The target was a putative endonuclease, with this sequence: MLSHYCYILSDKNRKFLYVGYTCDIKKRMTQHKSGNGSNFTKKYFVFDLIYFEIFNSSILGRNREKQLKNWHKEWKWNLVRMSNPELKTLEI

The starting design was a minibinder of 92 residues: MFKKTIRKLLRIIEKMDNYSDDEFRDILYAIMIDFGNKQYKKANKSSSEIEKKRNMMHTLAIFEIVHAQIRARRNPEKMEEVKRKMEEILKQ

Folding the sequences together gives this model.
């Protein structure tokens, strides 16, 4: 059974955020780091995983991604800091 | 709406043995996402910066509680801690 991830990436300076969804988090991180993920993450070097949530349902994971993408930056930063106050890069 | 959601989360704990681990996580995330959508919409309608921040804080509190419930699923001591926190909120 696939795990469904809603995740947030940031750059080394923790200036930018990118919200994404995937059912294969390791493959998706490799795609981003190699410049094959999205134009935004490639342009601004947004490659550090700083937050994720795991769902058993693709519907819930995609709904969460849509919700988080719509949020103002302040709400996203506060969400990340609840579980990752030092804004460390997470290893999967 | 905030306290109503807290009461709903408490009822899920009371019935948690009726759910598989995956079902427990999914129902909690569904509640979290629905509440977040309603709170974000309410915050965007408000002209009061104090009310906007309150809506954000309530949303983040529900997210923290949901994640704590998921982590405490198989740890009765931690689940009692989560319950006490929610009950304390309801008394305010």
């Amino acid at each position: 059974m696939l795990s469904h991830y809603c995740y947030i990436l940031s750059d080394k300076n923790r200036k930018f955020l990118y919200v994404g969804y995937t059912c294969d988090i390791k493959k998706r991180m490799t795609q981003h780091k190699s410049g094959n993920g999205s134009n935004f993450t490639k342009k601004y070097f947004v490659f550090d995983l700083i937050y994720f949530e795991i769902f058993n349902s693709s519907i819930l994971g995609r709904n969460r991604e849509k919700q988080l993408k719509n949020w103002h930056k302040e709400w996203k930063w506060n969400l990340v800091r609840m579980s990752n106050p030092e804004l460390k890069t997470l290893e999967i | 709406m905030f306290k109503k959601t807290i009461r709903k989360l408490l009822r899920i704990i009371e019935k948690m043995d009726n759910y598989s681990d995956d079902e427990f996580r999914d129902i909690l995330y569904a509640i979290m996402i629905d509440f977040g959508n309603k709170q974000y919409k309410k915050a965007n309608k408000s002209s009061s910066e104090i009310e906007k921040k309150r809506n954000m804080m309530h949303t983040l509190a529900i997210f923290e509680i949901v994640h704590a419930q998921i982590r405490a699923r198989r740890n009765p001591e931690k689940m009692e801690e989560v319950k006490r926190k929610m009950e304390e909120i309801l008394k305010q």

Let's begin with the site. At one end lay a target strand carrying Glu53, Ile54 and Phe55, followed by Asn56 in a loop. A target helix crossed the middle, presenting Leu60, Arg64, Gln67 and Asn70. Beyond it came Trp71 and His72 in a loop, then a helix bearing Glu74, Trp75, Asn78, Leu79 and Met82. The binder met this surface with its second and third helices.

Nothing here was measured: the structures were predicted, and the effect of each substitution was inferred from a computed assessment of the interface. Each candidate was built on the best sequence up to that point, which I'll call the working design.

The first candidate, N55A+E64A, changed the binder's third helix, and its predicted affinity was higher. Position 55 only grazed the target's Trp75, before and after. Glu64 had rested against the target's Met82, which alanine hardly reached, while farther away the binder's Asp22 gained a hydrogen bond to target Asn56. Removing a charge beside a nonpolar methionine may have been useful, but neither substitution was tested alone. Both went into the working design.

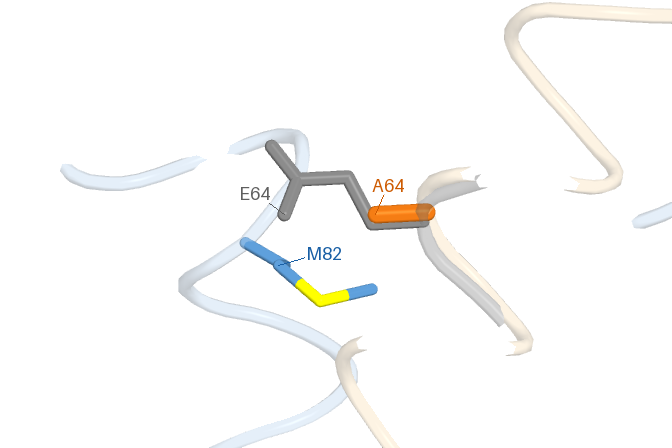
E64A beside target Met82, with the old side chain in gray, the new one in orange and the target in blue. In every panel, a dashed line is a polar contact in that particular model; only those that persist from model to model count as bonds in the text.

Next came L60R, which was expected to reduce affinity sharply. From the third helix, the binder's Leu60 had nestled against the target's Asn78, Leu79 and Met82. Arginine kept only Asn78, and several contacts shifted elsewhere. A charged group probably made a poor partner for that largely nonpolar patch, so leucine stayed.

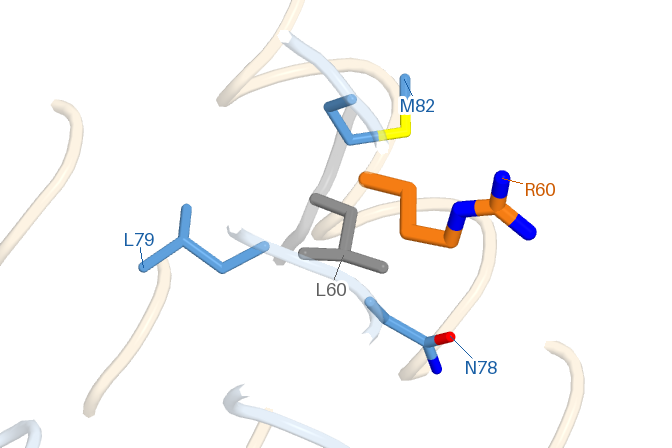
L60R with target Asn78, Leu79 and Met82.

Y40F+A55K was predicted to be harmful. Tyr40, on the binder's second helix, lay against the target's Asn70, Trp71, His72 and Trp75, and made hydrogen bonds to the backbone at Asn70 and His72 and to the histidine side chain. Phenylalanine preserved the packing but, lacking the hydroxyl, lost those bonds. Lys55, like the alanine before it, merely brushed target Trp75. Either substitution could have contributed, and neither was kept.

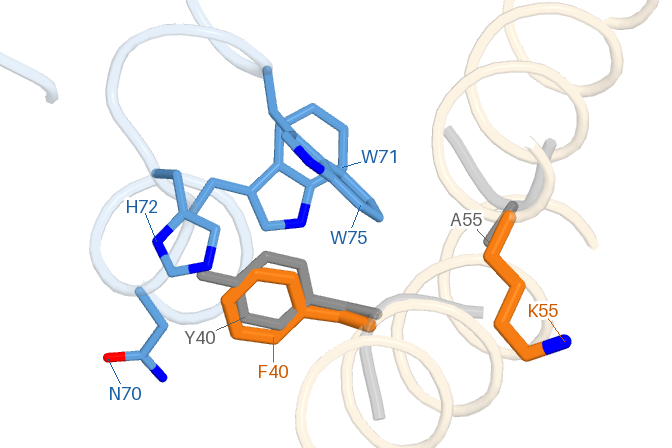
Y40F+A55K with target Asn70, Trp71, His72 and Trp75.

With Y40N+R74Q, predicted affinity was much lower. The short asparagine lost tyrosine's hydrogen bonds and scarcely reached the target's Asn70, Trp71 and Trp75. Binder position 74, in a loop, had no consistent contact in either form. That made position 40 the likelier cause, although the pair could not prove it. The working design stood.

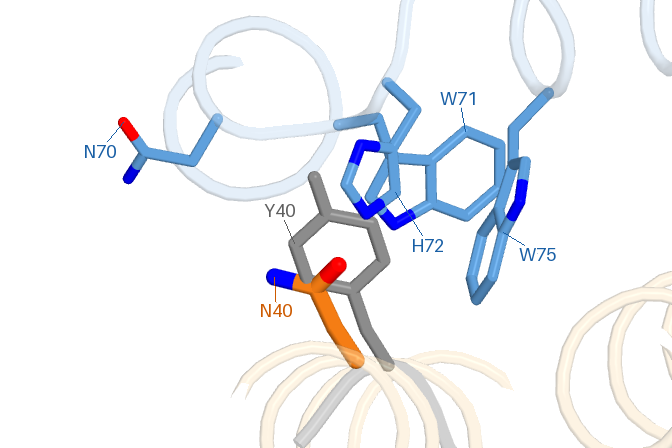
Y40N with target Asn70, Trp71, His72 and Trp75.

Y29Q, in the second helix, was expected to enhance affinity greatly. Tyrosine had leaned on the target's Phe55. Glutamine held that contact and added a hydrogen bond to the backbone of target Ile54, suggesting that a flexible amide suited the exposed polar groups of this strand. Nearby, the binder's Asp26 took over from Asp22 in hydrogen bonding to the side chain of target Asn56. Gln29 was carried forward.

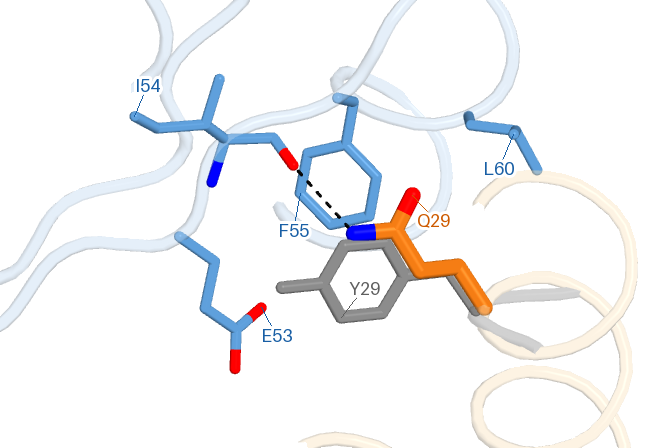
Y29Q with target Glu53, Ile54, Phe55 and Leu60.

Back on the third helix, M56V+T59D was expected to hurt. Met56 had spanned the target's Glu74, Trp75 and Asn78, and valine reached only the latter two. Asp59 retained threonine's contacts with target Trp71 and Trp75, but put a negative charge against those rings, where shedding water could be costly. The binder's Phe63 also slipped from target Arg64 and Trp71 toward Met82. The two effects could not be separated, and both substitutions were dropped.

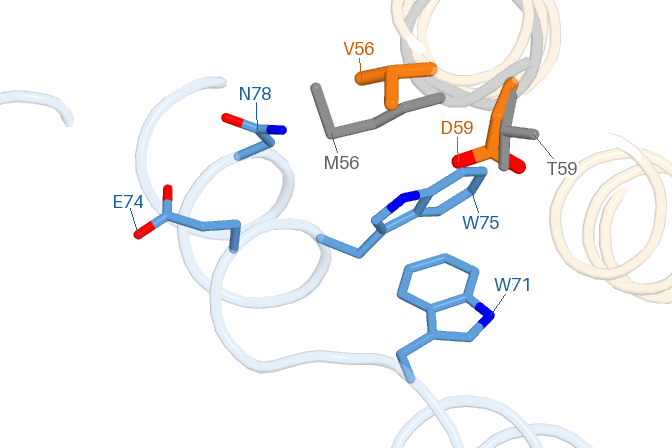
M56V+T59D with target Trp71, Glu74, Trp75 and Asn78.

For Y40E, predicted affinity was lower. Glutamate touched only the target's Asn70, giving up tyrosine's hydrogen bonds and its packing with Trp71, His72 and Trp75. In this design, those losses apparently mattered, and tyrosine remained.

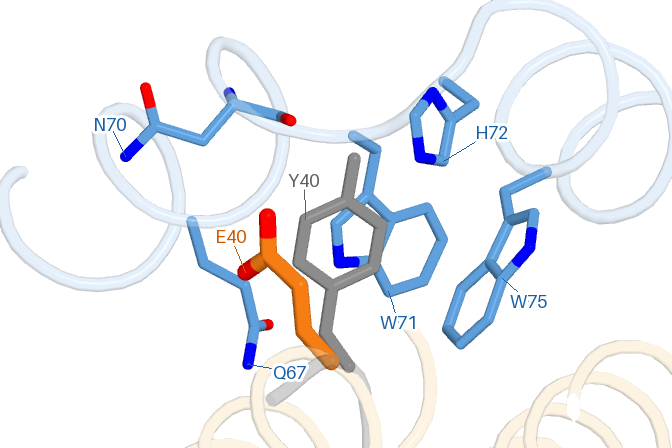
Y40E with target Gln67, Asn70, Trp71, His72 and Trp75.

M56T was expected to reduce affinity. Where methionine had lain along the target's Glu74, Trp75 and Asn78, threonine just skimmed the last two, and the binder's Leu60 lost touch with target Leu79. A short, polar, beta-branched residue probably covered this surface poorly, and such residues are also less comfortable in helices. Met56 was retained.

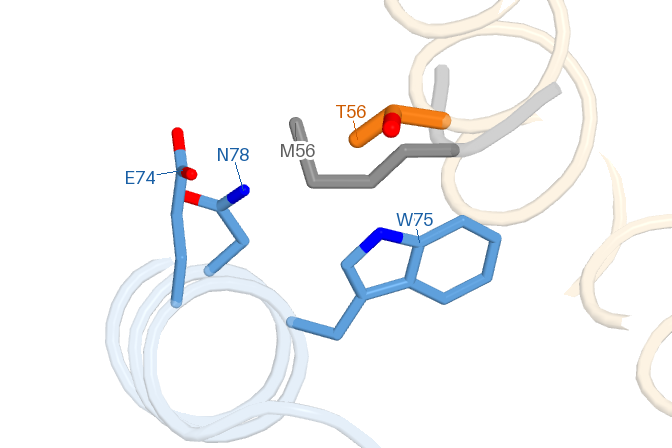
M56T with target Glu74, Trp75 and Asn78.

The candidate D26N+Y40Q was predicted to be harmless. Asn26 stayed against the target's Leu60 but let go of Asn56, whose side chain bonded to the binder's Asp22 instead. Gln40 kept only its packing and backbone hydrogen bond with target Asn70. Being longer than asparagine, it may have reached just far enough, though the contacts did not really explain why so many losses were tolerated. With no gain, the working design was unchanged.

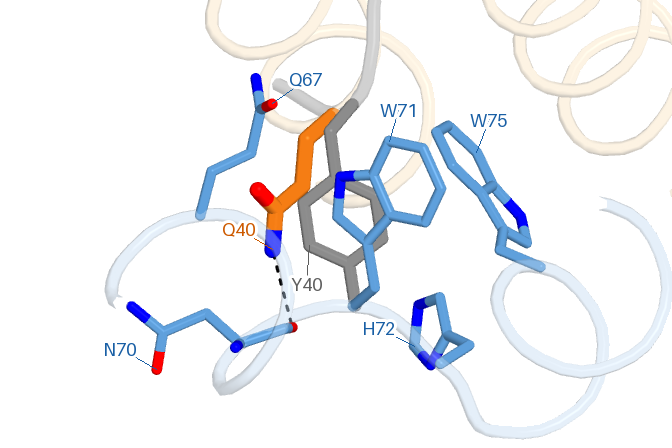
Y40Q with target Gln67, Asn70, Trp71, His72 and Trp75.

I33E, midway along the second helix, was predicted to be harmful. The binder's backbone hydrogen bond to target Gln67 survived, but isoleucine's packing against target Arg64 disappeared, as did that of the binder's Phe63. You might expect glutamate to pair with arginine, yet no salt bridge appeared. This arginine seemed to serve instead as a packing surface, so isoleucine stayed.

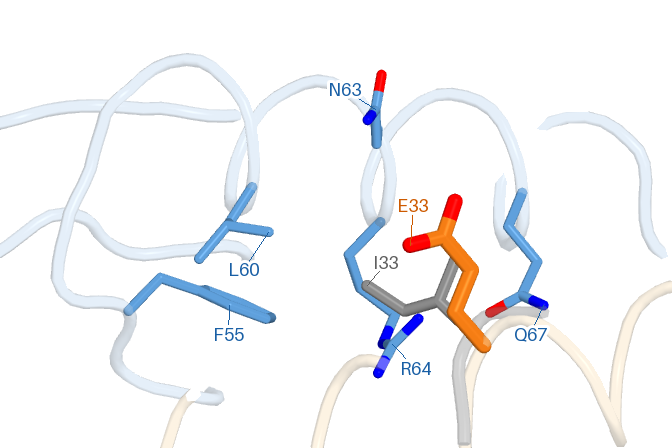
I33E with target Phe55, Leu60, Asn63, Arg64 and Gln67.

Then came F63T in the third helix, and predicted affinity was higher. Phenylalanine had contacted the target's Arg64, Trp71 and Leu79. Threonine traded these for Met82, and the binder's His67 settled against target Glu53. Perhaps the smaller residue let the helix seat more comfortably, but the contacts alone did not account for the gain. Thr63 joined the working design.

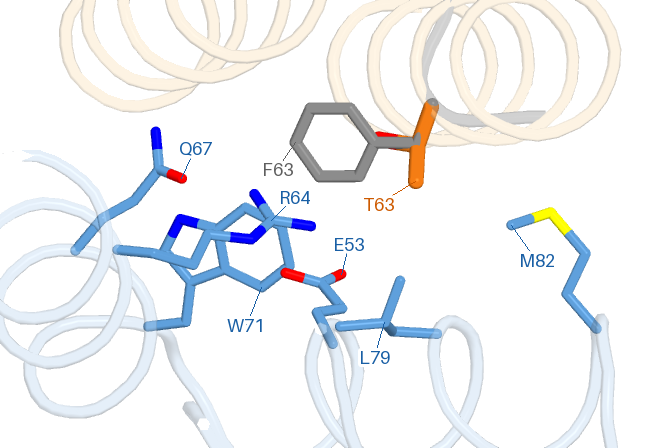
F63T with target Glu53, Arg64, Gln67, Trp71, Leu79 and Met82.

M56L left predicted affinity about the same. Leucine lost the target's Glu74 but still pressed against Trp75 and Asn78. Set beside the threonine result, this suggested that nonpolar bulk against those two mattered more than reaching the glutamate. Methionine was kept.

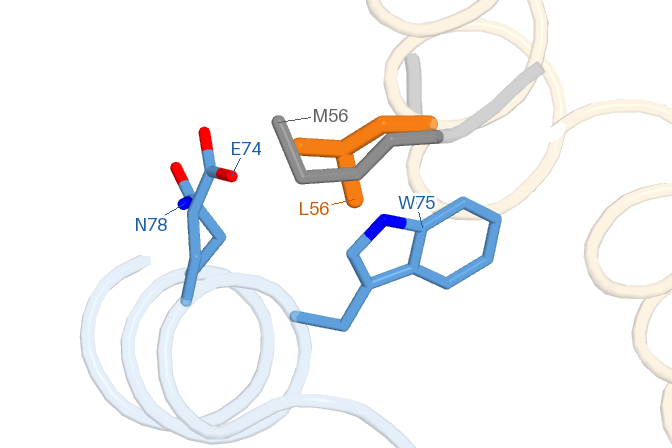
M56L with target Glu74, Trp75 and Asn78.

Y40M was expected neither to help nor to hurt. Methionine made none of tyrosine's hydrogen bonds and missed the target's Asn70, but still lay against Trp71, His72 and Trp75. Those bonds therefore seemed dispensable in this design. The substitution was not adopted.

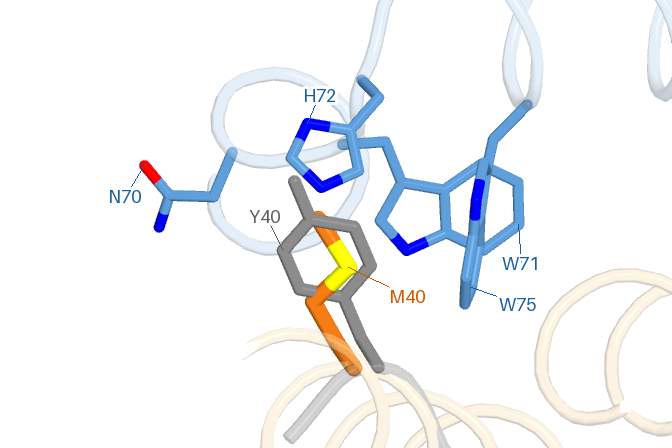
Y40M with target Asn70, Trp71, His72 and Trp75.

One position earlier, Q39E was predicted to be harmless. Glutamine and glutamate both made only glancing contact with the target's Trp75, so the new charge probably had little to disturb. Gln39 remained.

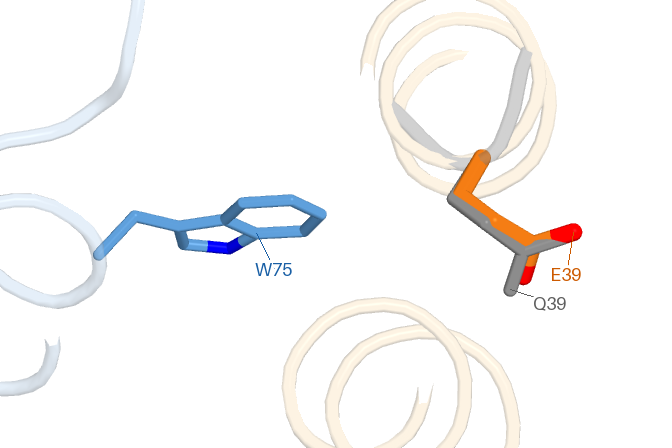
Q39E with target Trp75.

With M32Q+M56L, predicted affinity hardly moved. Met32, on the second helix, had rested on the target's Arg64, whereas glutamine only brushed that residue and Glu53. Leu56 again held target Trp75 and Asn78. Close packing at position 32 appeared optional, but neither substitution was carried forward.

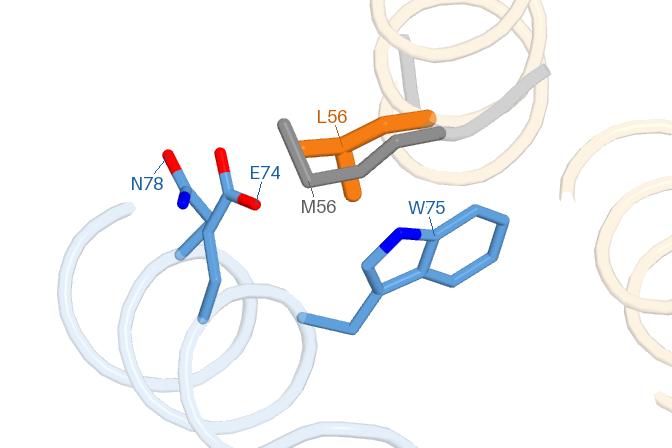
M56L with target Glu74, Trp75 and Asn78.

Y40E then returned, and this time it was predicted to be harmless. As before, tyrosine's network shrank to a contact with the target's Asn70, so the local contacts did not explain the different outcome. The two parent designs differed only by F63T, which may have made the interface less dependent on position 40. The working design kept tyrosine.

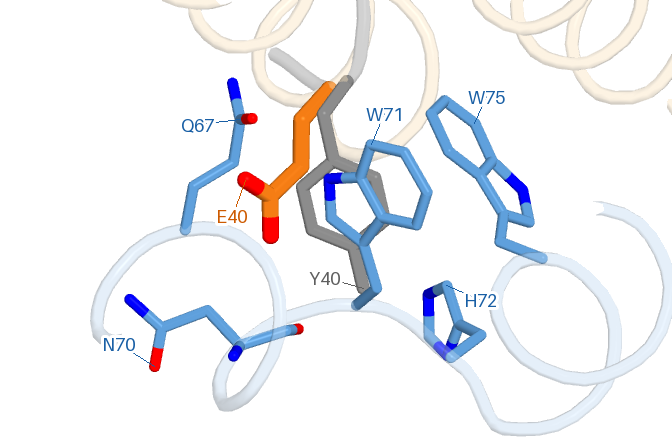
Y40E with target Gln67, Asn70, Trp71, His72 and Trp75.

D22K reversed a charge near the start of the second helix, with essentially no change in predicted affinity. Both residues lay against the target's Asn56 and hydrogen bonded to it through their own backbone, which plausibly made the charge unimportant. Aspartate stayed.

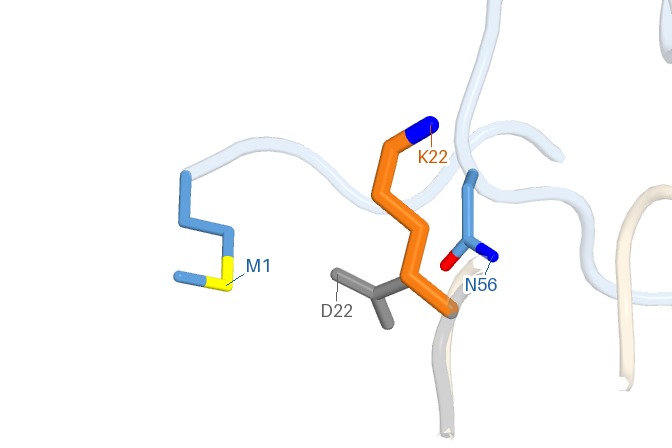
D22K with target Met1 and Asn56.

The best design overall carried Y29Q+N55A+F63T+E64A, and its predicted affinity was much higher than that of the start. Here is its sequence: MFKKTIRKLLRIIEKMDNYSDDEFRDILQAIMIDFGNKQYKKANKSSSEIEKKRAMMHTLAITAIVHAQIRARRNPEKMEEVKRKMEEILKQ

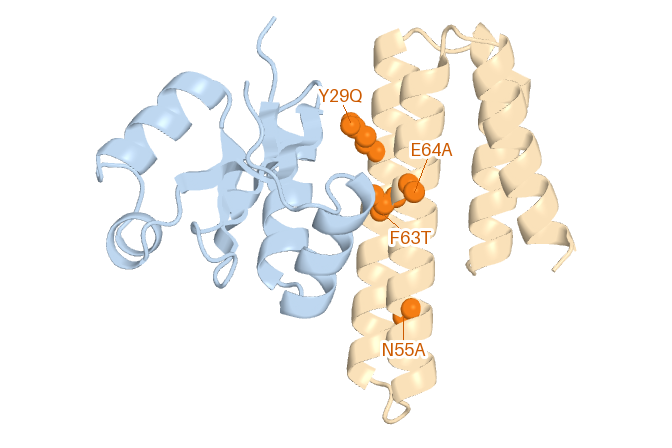
The final complex, with the target in pale blue, the binder in pale orange and the side chains changed by Y29Q+N55A+F63T+E64A as orange spheres.

So what did this target want from a binder? On the second helix, the predictions favored glutamine at 29, bonding to the backbone of target Ile54 while resting on Phe55, and a nonpolar isoleucine at 33 against target Arg64. Tyrosine at 40 made the richest contacts around target Trp71 and was never bettered, although methionine and glutamate matched it once Thr63 was present. On the third helix, they favored methionine or leucine at 56 against target Trp75 and Asn78, leucine at 60 against target Leu79, and the smaller threonine over phenylalanine at 63. Alanines at 55 and 64 were favored as a pair, while positions 22, 32 and 39 tolerated the changes tried.

The predictions argued against putting a charge where nonpolar residues packed, as with glutamate at 33 or arginine at 60, and against a short polar residue at 56. Asparagine at 40 and aspartate at 59 also looked worth avoiding, though each was seen only alongside another substitution.